Edits to a minibinder against a Marininema CARDB domain-containing protein

The target is a CARDB domain-containing protein from Marininema.

Target sequence: MAFYDTGPIQNVNTDGSLIATSLLVRVENTGSGYPNAHVQVYRIPGGNSGGFSQQIIFAENVFSLQPSGNKSVFTLPLSLNPSMPIFGVRVTTSPDPGAGEDVVATVFTKDSMGNVVASQRALPGE

Starting binder sequence: SIKPINVPSNAKDPKGFAKFLASIIKKRDDKPFLLPLAKTSESVKKAIKEVLKTLPDKTFIYLDQ

A model of the two together, with the target as the first chain:
Amino acid sequence: MAFYDTGPIQNVNTDGSLIATSLLVRVENTGSGYPNAHVQVYRIPGGNSGGFSQQIIFAENVFSLQPSGNKSVFTLPLSLNPSMPIFGVRVTTSPDPGAGEDVVATVFTKDSMGNVVASQRALPGE
Amino acid sequence: SIKPINVPSNAKDPKGFAKFLASIIKKRDDKPFLLPLAKTSESVKKAIKEVLKTLPDKTFIYLDQ
Repeated sequence: MAFYDTGPIQNVNTDGSLIATSLLVRVENTGSGYPNAHVQVYRIPGGNSGGFSQQIIFAENVFSLQPSGNKSVFTLPLSLNPSMPIFGVRVTTSPDPGAGEDVVATVFTKDSMGNVVASQRALPGE
Repeated sequence: SIKPINVPSNAKDPKGFAKFLASIIKKRDDKPFLLPLAKTSESVKKAIKEVLKTLPDKTFIYLDQ
């Protein structure tokens, strides 16, 4: 299995307002295989990314990707809310592709006006 | 509330997919899962049901067929 994670993403401004109100997880198979994938969106309540933190699963999907067509891409749109001052995205894949180069997971966020505020790749991890 | 683990309508290798799903479920100690299978192909449903029989605690899993 290969493992990818964005790590914790800070989603509150200093005044306590949300930075982004929606996110999109996009998982793409860039290889020739048929990977299975598990996406988890987690939140960390309390807004503190330092010290000891607890991840709470907010949403999850398990799916297969094909090497061609629109089935080579999976998308997961979600609304963000104040219970998610910090969030992250974890992706696990099987079969084990060489170094995870066959799967690319990207997280896009938008503010309440619909502006894209960030684009971040989930990196191979532990 | 019970959150779903969404599954695909079809898979190239239904048995391999079902084994992967079972490995995900085995790692979880938390509350029961909902598997929404209503739009899932019969080959994937069958493979999932066969693998779920091997899990030690079926009360973790609800099937929505």

All structures and binding outcomes described here are computed predictions, and none has been measured.

Design 1 applies P32K/V51I to the starting binder. P32 lies in the binder's second strand and V51 in its second helix, and neither keeps contact with the target. Predicted binding is stronger, and this design becomes the running best. The new side chains also stay off the target, so contacts do not explain the gain; an effect on the binder's own fold is possible.

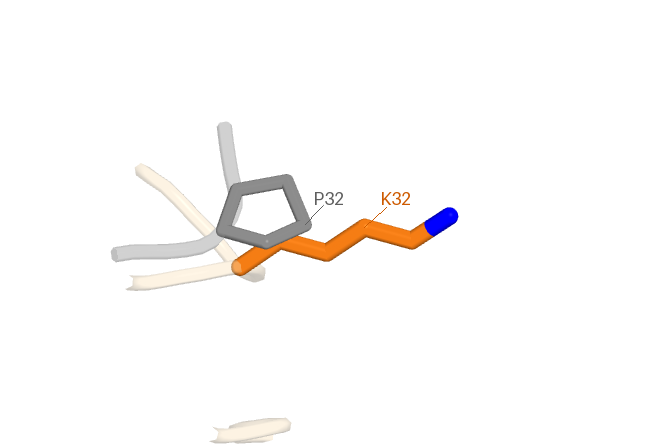
P32K, with no target residue near enough to draw; close-ups show old side chains in gray, new ones in orange and target residues in blue. In every panel, a dashed line is a polar contact in that particular model; only those that persist from model to model count as bonds in the text.

Design 2 adds D29P/K45R to the running best, changing a loop residue and a second-helix residue that do not engage the target. The pair weakens predicted binding and is dropped. Neither new residue engages it either, but binder I5 leaves target E60, and binder N6 loses its backbone hydrogen bonds to target E60 and V62. The harm appears to be indirect.

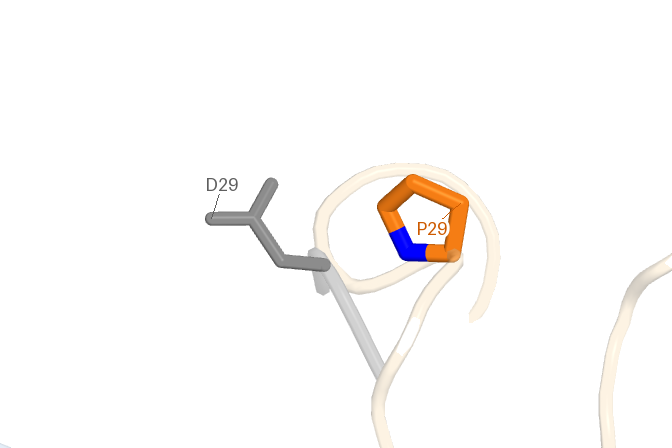
D29P, with the old binder overlaid on the new pose and no target residue in range.

Design 3 tries K3W/L21F. Binder loop residue K3 grazes target F58, while L21, in the first helix, rests against target V62. Predicted binding is much weaker, and both edits are discarded. W3 only brushes target I57 and F21 still meets target V62, but binder N6 loses its backbone bonds to target E60 and V62. Added bulk may displace the binder's first strand, though this design cannot assign the effect to either edit.

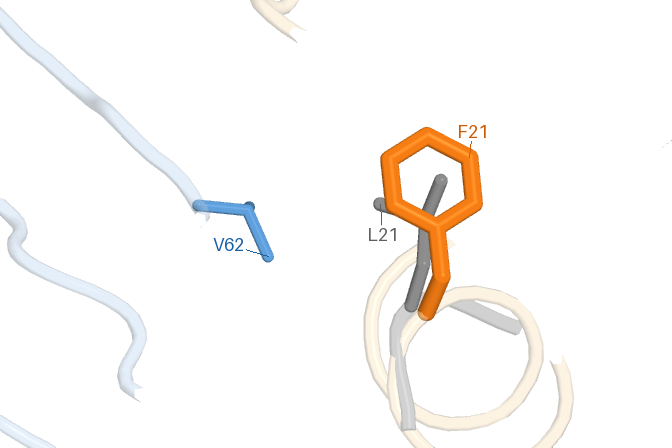
L21F beside target V62.

Design 4 carries R28S/L35I. Binder loop residue R28 forms a salt bridge with target E60, and second-strand L35 has no lasting target contact. The result is weaker predicted binding, so the running best stands. Neither S28 nor I35 holds the target. Target E60 pairs with binder K3 instead, losing its packing with binder I5 and its backbone bond with binder N6. This rearrangement may matter more than the loss of arginine itself.

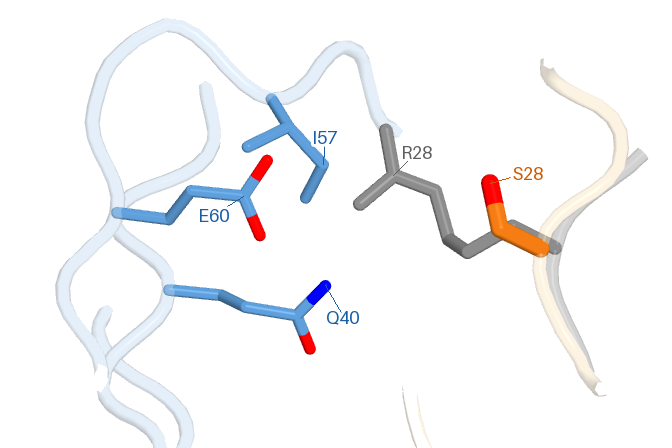
R28S with target Q40, I57 and E60.

Design 5 introduces P8E/K12L/F17L. In the binder, first-strand P8 lies against target F63, loop residue K12 against target Y34, and first-helix F17 against target N36, V62 and F63. Predicted binding is stronger, and all three edits enter the running best. E8 bonds backbone to backbone with target V62, contacts target F63 and S64, and hydrogen-bonds to the S64 backbone. L12 meets target Y34 and Q66, and L17 retains target N36 and F63, although binder positions 17 and 21 both lose target V62. Replacing proline frees a backbone NH, which plausibly helps strand pairing, but no edit is isolated here.

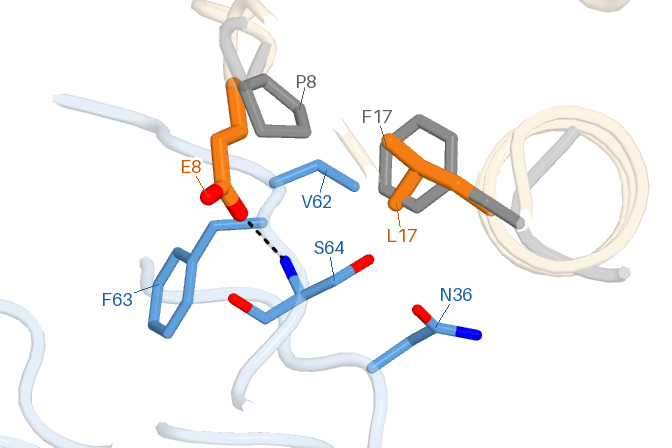
F17L and P8E with target N36, V62, F63 and S64.

Design 6 makes E8Q/L17Y, where binder E8 runs along target V62, F63 and S64 and binder L17 touches target N36 and F63. Binding is predicted to be weaker, and neither edit is kept. Q8 preserves the backbone bond to target V62 but trades target F63 and S64 for F74. Y17 covers target N36, V62, F63 and S64 and hydrogen-bonds to the V62 backbone, while binder S9 and L21 gain target S64 and V62, respectively. The shift at position 8, or the cost of burying a hydroxyl, may outweigh these additions.

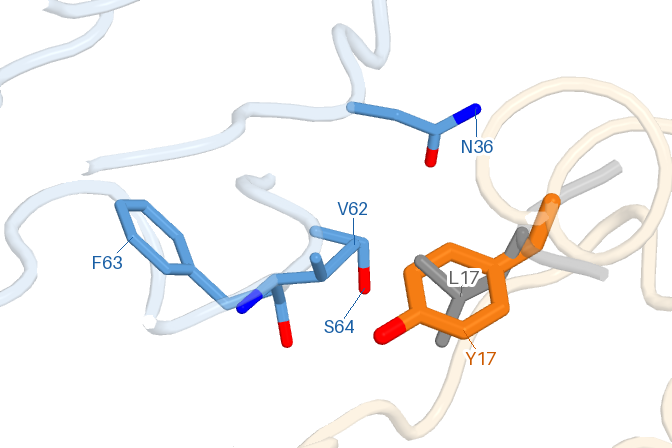
L17Y with target N36, V62, F63 and S64.

Design 7 makes the single edit L17F, restoring the starting residue where leucine touches target N36 and F63. This strengthens predicted binding and gives a new running best. F17 spans target N36, V62, F63 and S64. Binder E8 gains a backbone bond to target S64, binder S9 hydrogen-bonds to the same serine, and binder L21 returns to target V62. A flat, nonpolar ring seems to fill this patch better than leucine, suggesting that design 5 gained despite F17L.

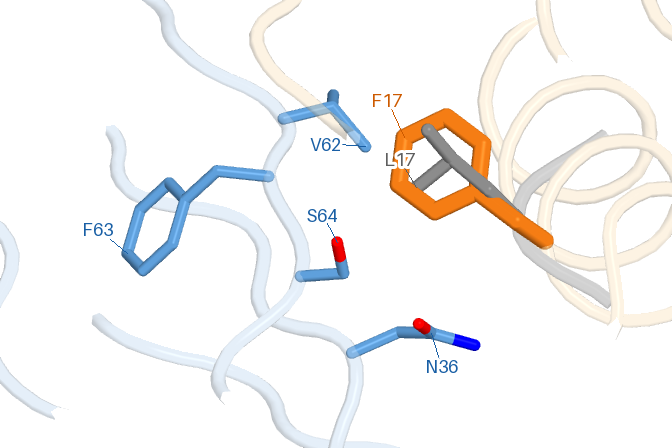
L17F with target N36, V62, F63 and S64.

Design 8 combines L12F/F17Y/I24S. Binder L12 touches target Y34, F17 occupies the patch just described, and first-helix I24 rests on target H38 and V62. Predicted binding is far weaker, and the edits are set aside. The binder cannot be placed reliably on the target, so no new contacts can be described. Lost nonpolar packing at position 24 is one possible cause, but the enlarged side chains could also contribute.

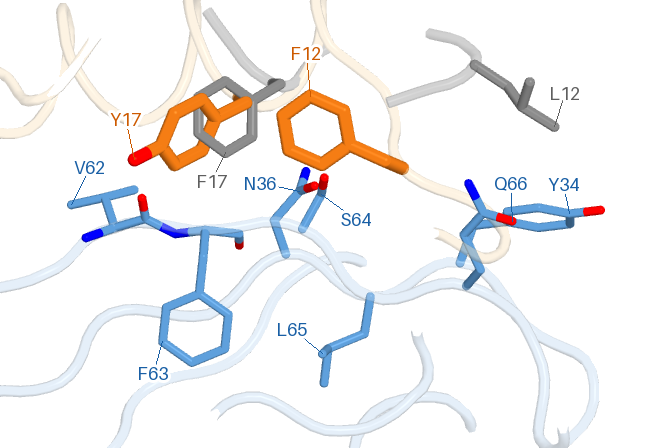
F17Y and L12F, overlaid on the earlier design's pose, with target residues including Y34, N36, V62 and F63.

Design 9 tests L12K/R28S, at the binder residues that lean on target Y34 and form the salt bridge with target E60. Predicted binding is essentially unchanged, and design 7 remains the running best. K12 still lies against target Y34, probably through its aliphatic stem. S28 makes no lasting contact, but binder K3 pairs with target E60 and binder I5 gains target V62, which may compensate for the missing arginine.

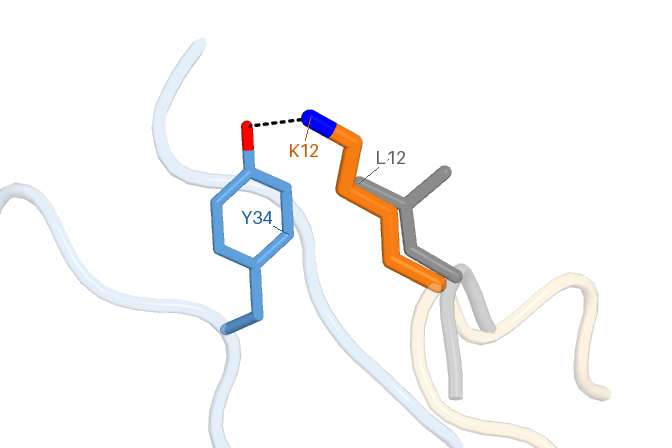
L12K beside target Y34.

Design 10 applies P4K/L21F. Binder loop residue P4 skims target E60, and L21 sits against target V62. There is no appreciable change in predicted binding, and the edits are not adopted. Each new residue keeps its predecessor's contact. Phenylalanine thus appears tolerable at position 21, which casts suspicion on K3W in design 3, although the backgrounds differ.

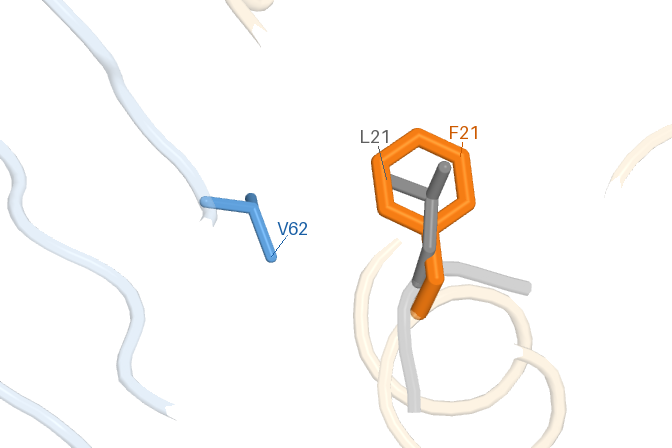
L21F next to target V62.

Design 11 makes Q65N at the binder's C-terminus, which has no sustained contact with the target. Predicted binding stays about level, and the running best is retained. N65 is likewise uninvolved, so shortening this amide side chain probably matters little.

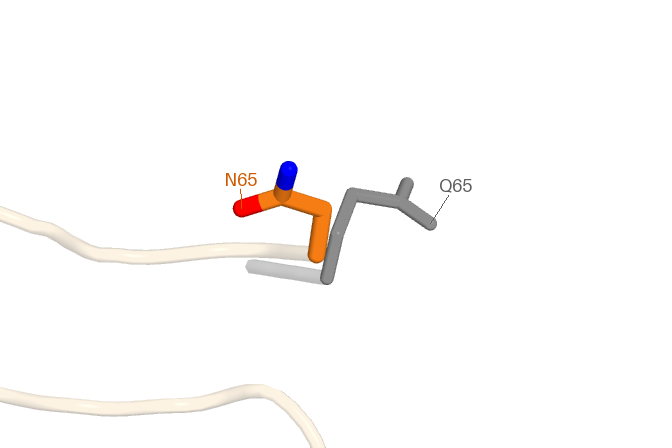
Binder edit Q65N, with no target residue close enough to show.

Design 12 tests D29P alone, in a binder loop position that does not engage the target. Predicted binding weakens, and aspartate stays. P29 makes no stable contact, yet the interface shifts. Binder I5 and E8 pick up target N61, and binder N10 bonds to target Q66. Meanwhile binder N6 loses its backbone bond to target E60, S9 its bond to target S64, and I24 its packing on target V62. Proline may constrain the loop after the first helix and alter how the binder seats.

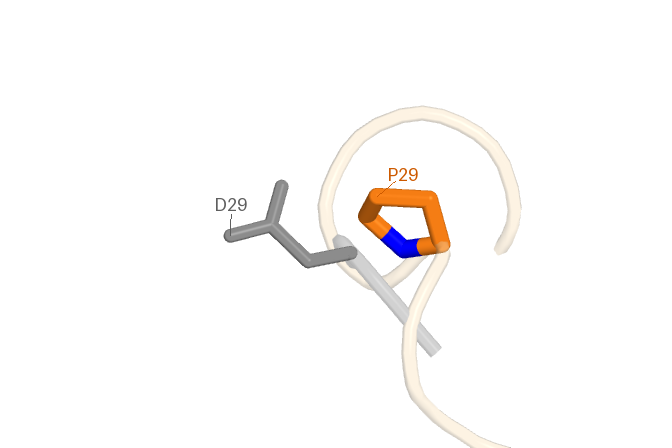
D29P, with the old binder superposed on the new pose and no target residue nearby.

Design 13 tests K45R alone, at a second-helix position without steady target contact. Binding is predicted to be about the same, and the edit is not carried forward. R45 conserves the charge and also stays off the target. Together with design 12, this points to D29P as the likely liability in design 2.

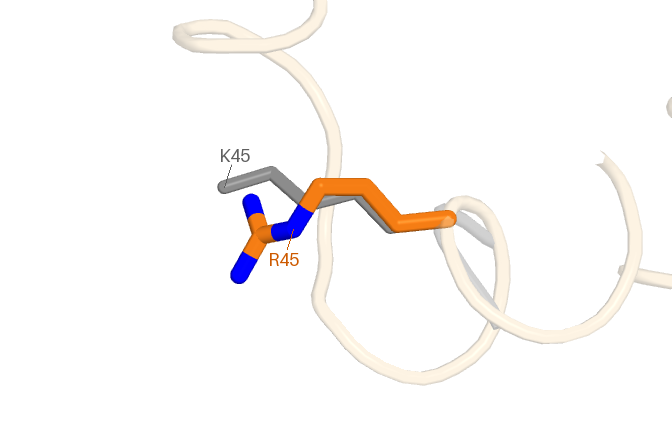
K45R, with no target residue within drawing range.

Design 14 introduces I5A/N10S/F20W. Binder loop residues I5 and N10 respectively pack against target E60 and make a backbone hydrogen bond to target S64. First-helix F20 lies across target N36, A37, H38, V62 and S94. Much weaker predicted binding follows, and the edits are rejected. W20 keeps those partners and adds target T93, but A5 and S10 make only glancing contact. Binder N6 loses its backbone bond to target E60, and F17 loses target S64. The smaller residues may loosen both ends of the strand, or the larger ring may shift the helix.

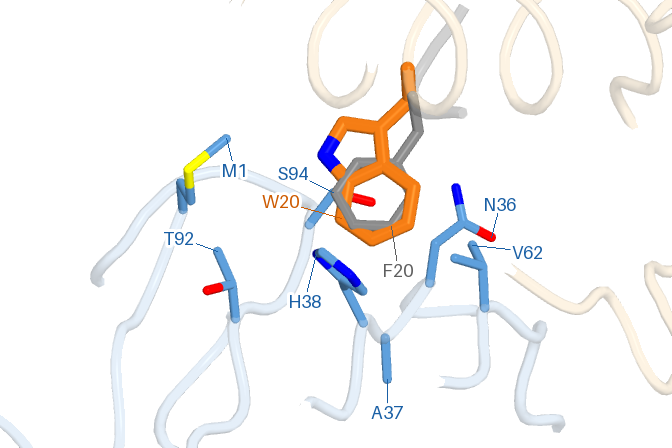
F20W among target M1, N36, A37, H38, V62, T92 and S94.

Design 15 makes F17S, replacing the binder ring that covers target N36, V62, F63 and S64. Predicted binding is weaker, so phenylalanine stays. S17 offers only a hydrogen bond to target N36, and binder I24 loses target V62. A small polar group apparently cannot replace broad nonpolar packing here.

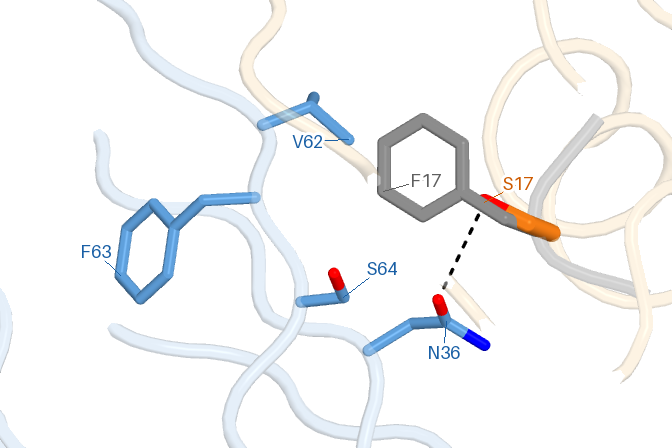
F17S with target N36, V62, F63 and S64.

Design 16 carries V7K/E8N/S9I. In the binder's first strand, V7 brushes target V62 and E8 pairs with the backbone of target V62 and S64; the adjoining loop residue S9 hydrogen-bonds to target S64. Predicted binding becomes far weaker, and nothing is kept. K7 has no stable partner, N8 only grazes target K71, and I9 rests on target S64 and Q66. Binder N6 also loses its backbone bonds, with binder I5 now bonding to target V62. The strand appears to slip out of register.

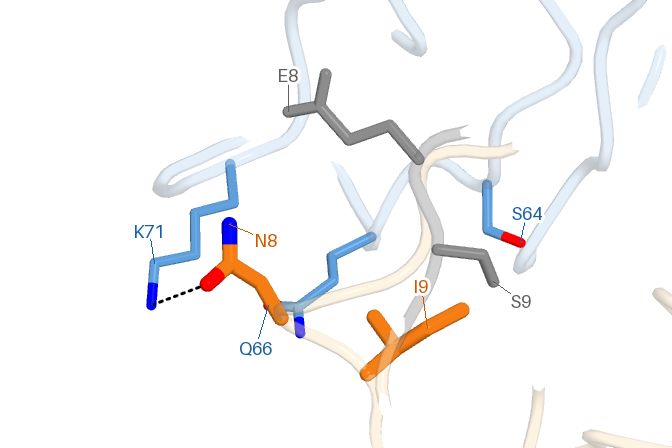
E8N and S9I with target S64, Q66 and K71, the old binder overlaid on the new pose.

Design 17 tries I5R/V7F/E8M, where binder I5 leans on target E60, V7 skims target V62, and E8 pairs with target V62 and S64. The combination makes predicted binding much weaker and is discarded. F7 packs against target V62, but R5 and M8 touch the target only lightly. Binder N6 gains a backbone bond to target N61 and loses that to V62, while binder S9 and F17 both lose target S64. New side-chain packing seemingly cannot offset disrupted strand pairing.

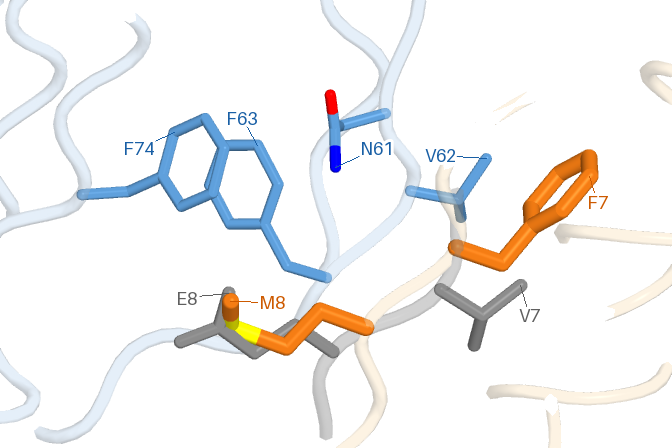
E8M and V7F with target N61, V62, F63 and F74.

Design 18 combines E8K/L21A/R28H. Binder E8 supplies backbone bonds to target V62 and S64, L21 contacts target V62, and R28 pairs with target E60. Predicted binding is weaker, leaving the running best in place. K8 keeps the backbone bonds despite its reversed charge. However, A21 scarcely reaches target V62, binder I24 loses that valine, and H28 makes a hydrogen bond to target E60 in place of the salt bridge. Thinner packing around target V62 is a plausible cause, though the charge changes may contribute.

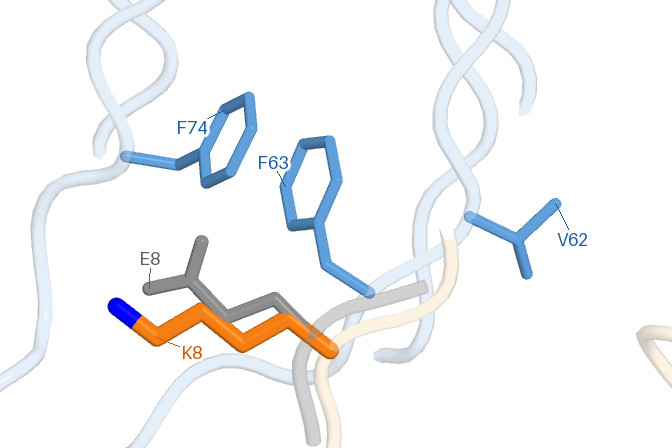
E8K with target V62, F63 and F74.

Design 19 makes L63N in the binder's third strand, where leucine has no persistent target contact. Predicted binding hardly moves, and the edit is not retained. Binder N63 also stays clear of the target, consistent with a position that contributes little to the interface.

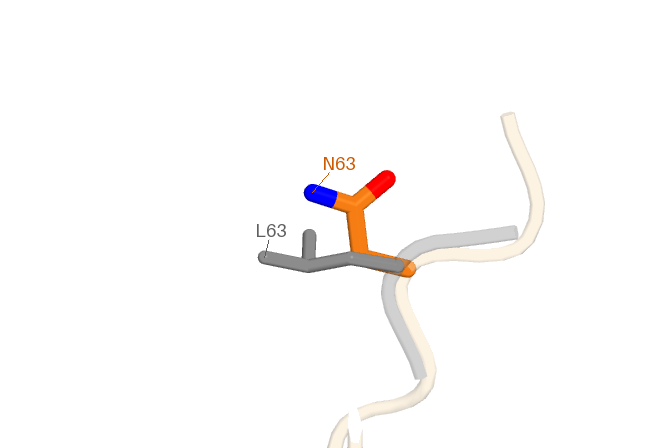
Binder edit L63N, with no target residue near enough to draw.

The overall best is design 7, which differs from the start by P8E/K12L/P32K/V51I. Its predicted binding is much stronger than that of the starting binder, and its interface is modelled with confidence.

Final binder sequence: SIKPINVESNALDPKGFAKFLASIIKKRDDKKFLLPLAKTSESVKKAIKEILKTLPDKTFIYLDQ

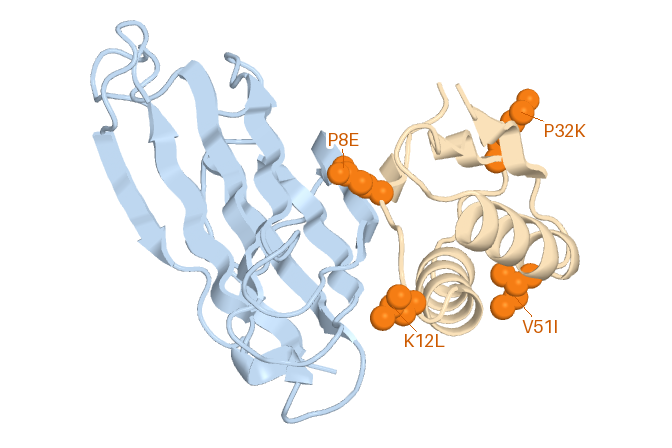
The final complex, with the target in pale blue, the binder in pale orange and side chains that differ from the start as orange spheres.

The predictions favor a binder that pairs a short strand with target residues E60 to S64. Binder N6 and E8 supply the backbone pairing, flanked by nonpolar I5 on target E60 and by S9 and N10 hydrogen-bonding to target S64. Position 8 appears to need a free backbone NH; glutamate is present in the best design, although lysine also preserves the pairing. Alongside the strand, the favored helix presents phenylalanine at position 17, in preference to leucine or serine, with F20 over target N36 to H38 and sizeable nonpolar residues at positions 21 and 24 around target V62.

Binder position 12 can meet target Y34 with leucine or lysine, and the salt bridge from binder R28 to target E60 seems replaceable in some settings. The conservative edits at binder positions 45 and 65, and L63N, change little, whereas P32K/V51I helps as a pair without touching the target. The predictions disfavor proline at binder position 29, combinations that shrink the helix's nonpolar face, and edits that pull the first strand out of its backbone pairing, even when they add side-chain contacts.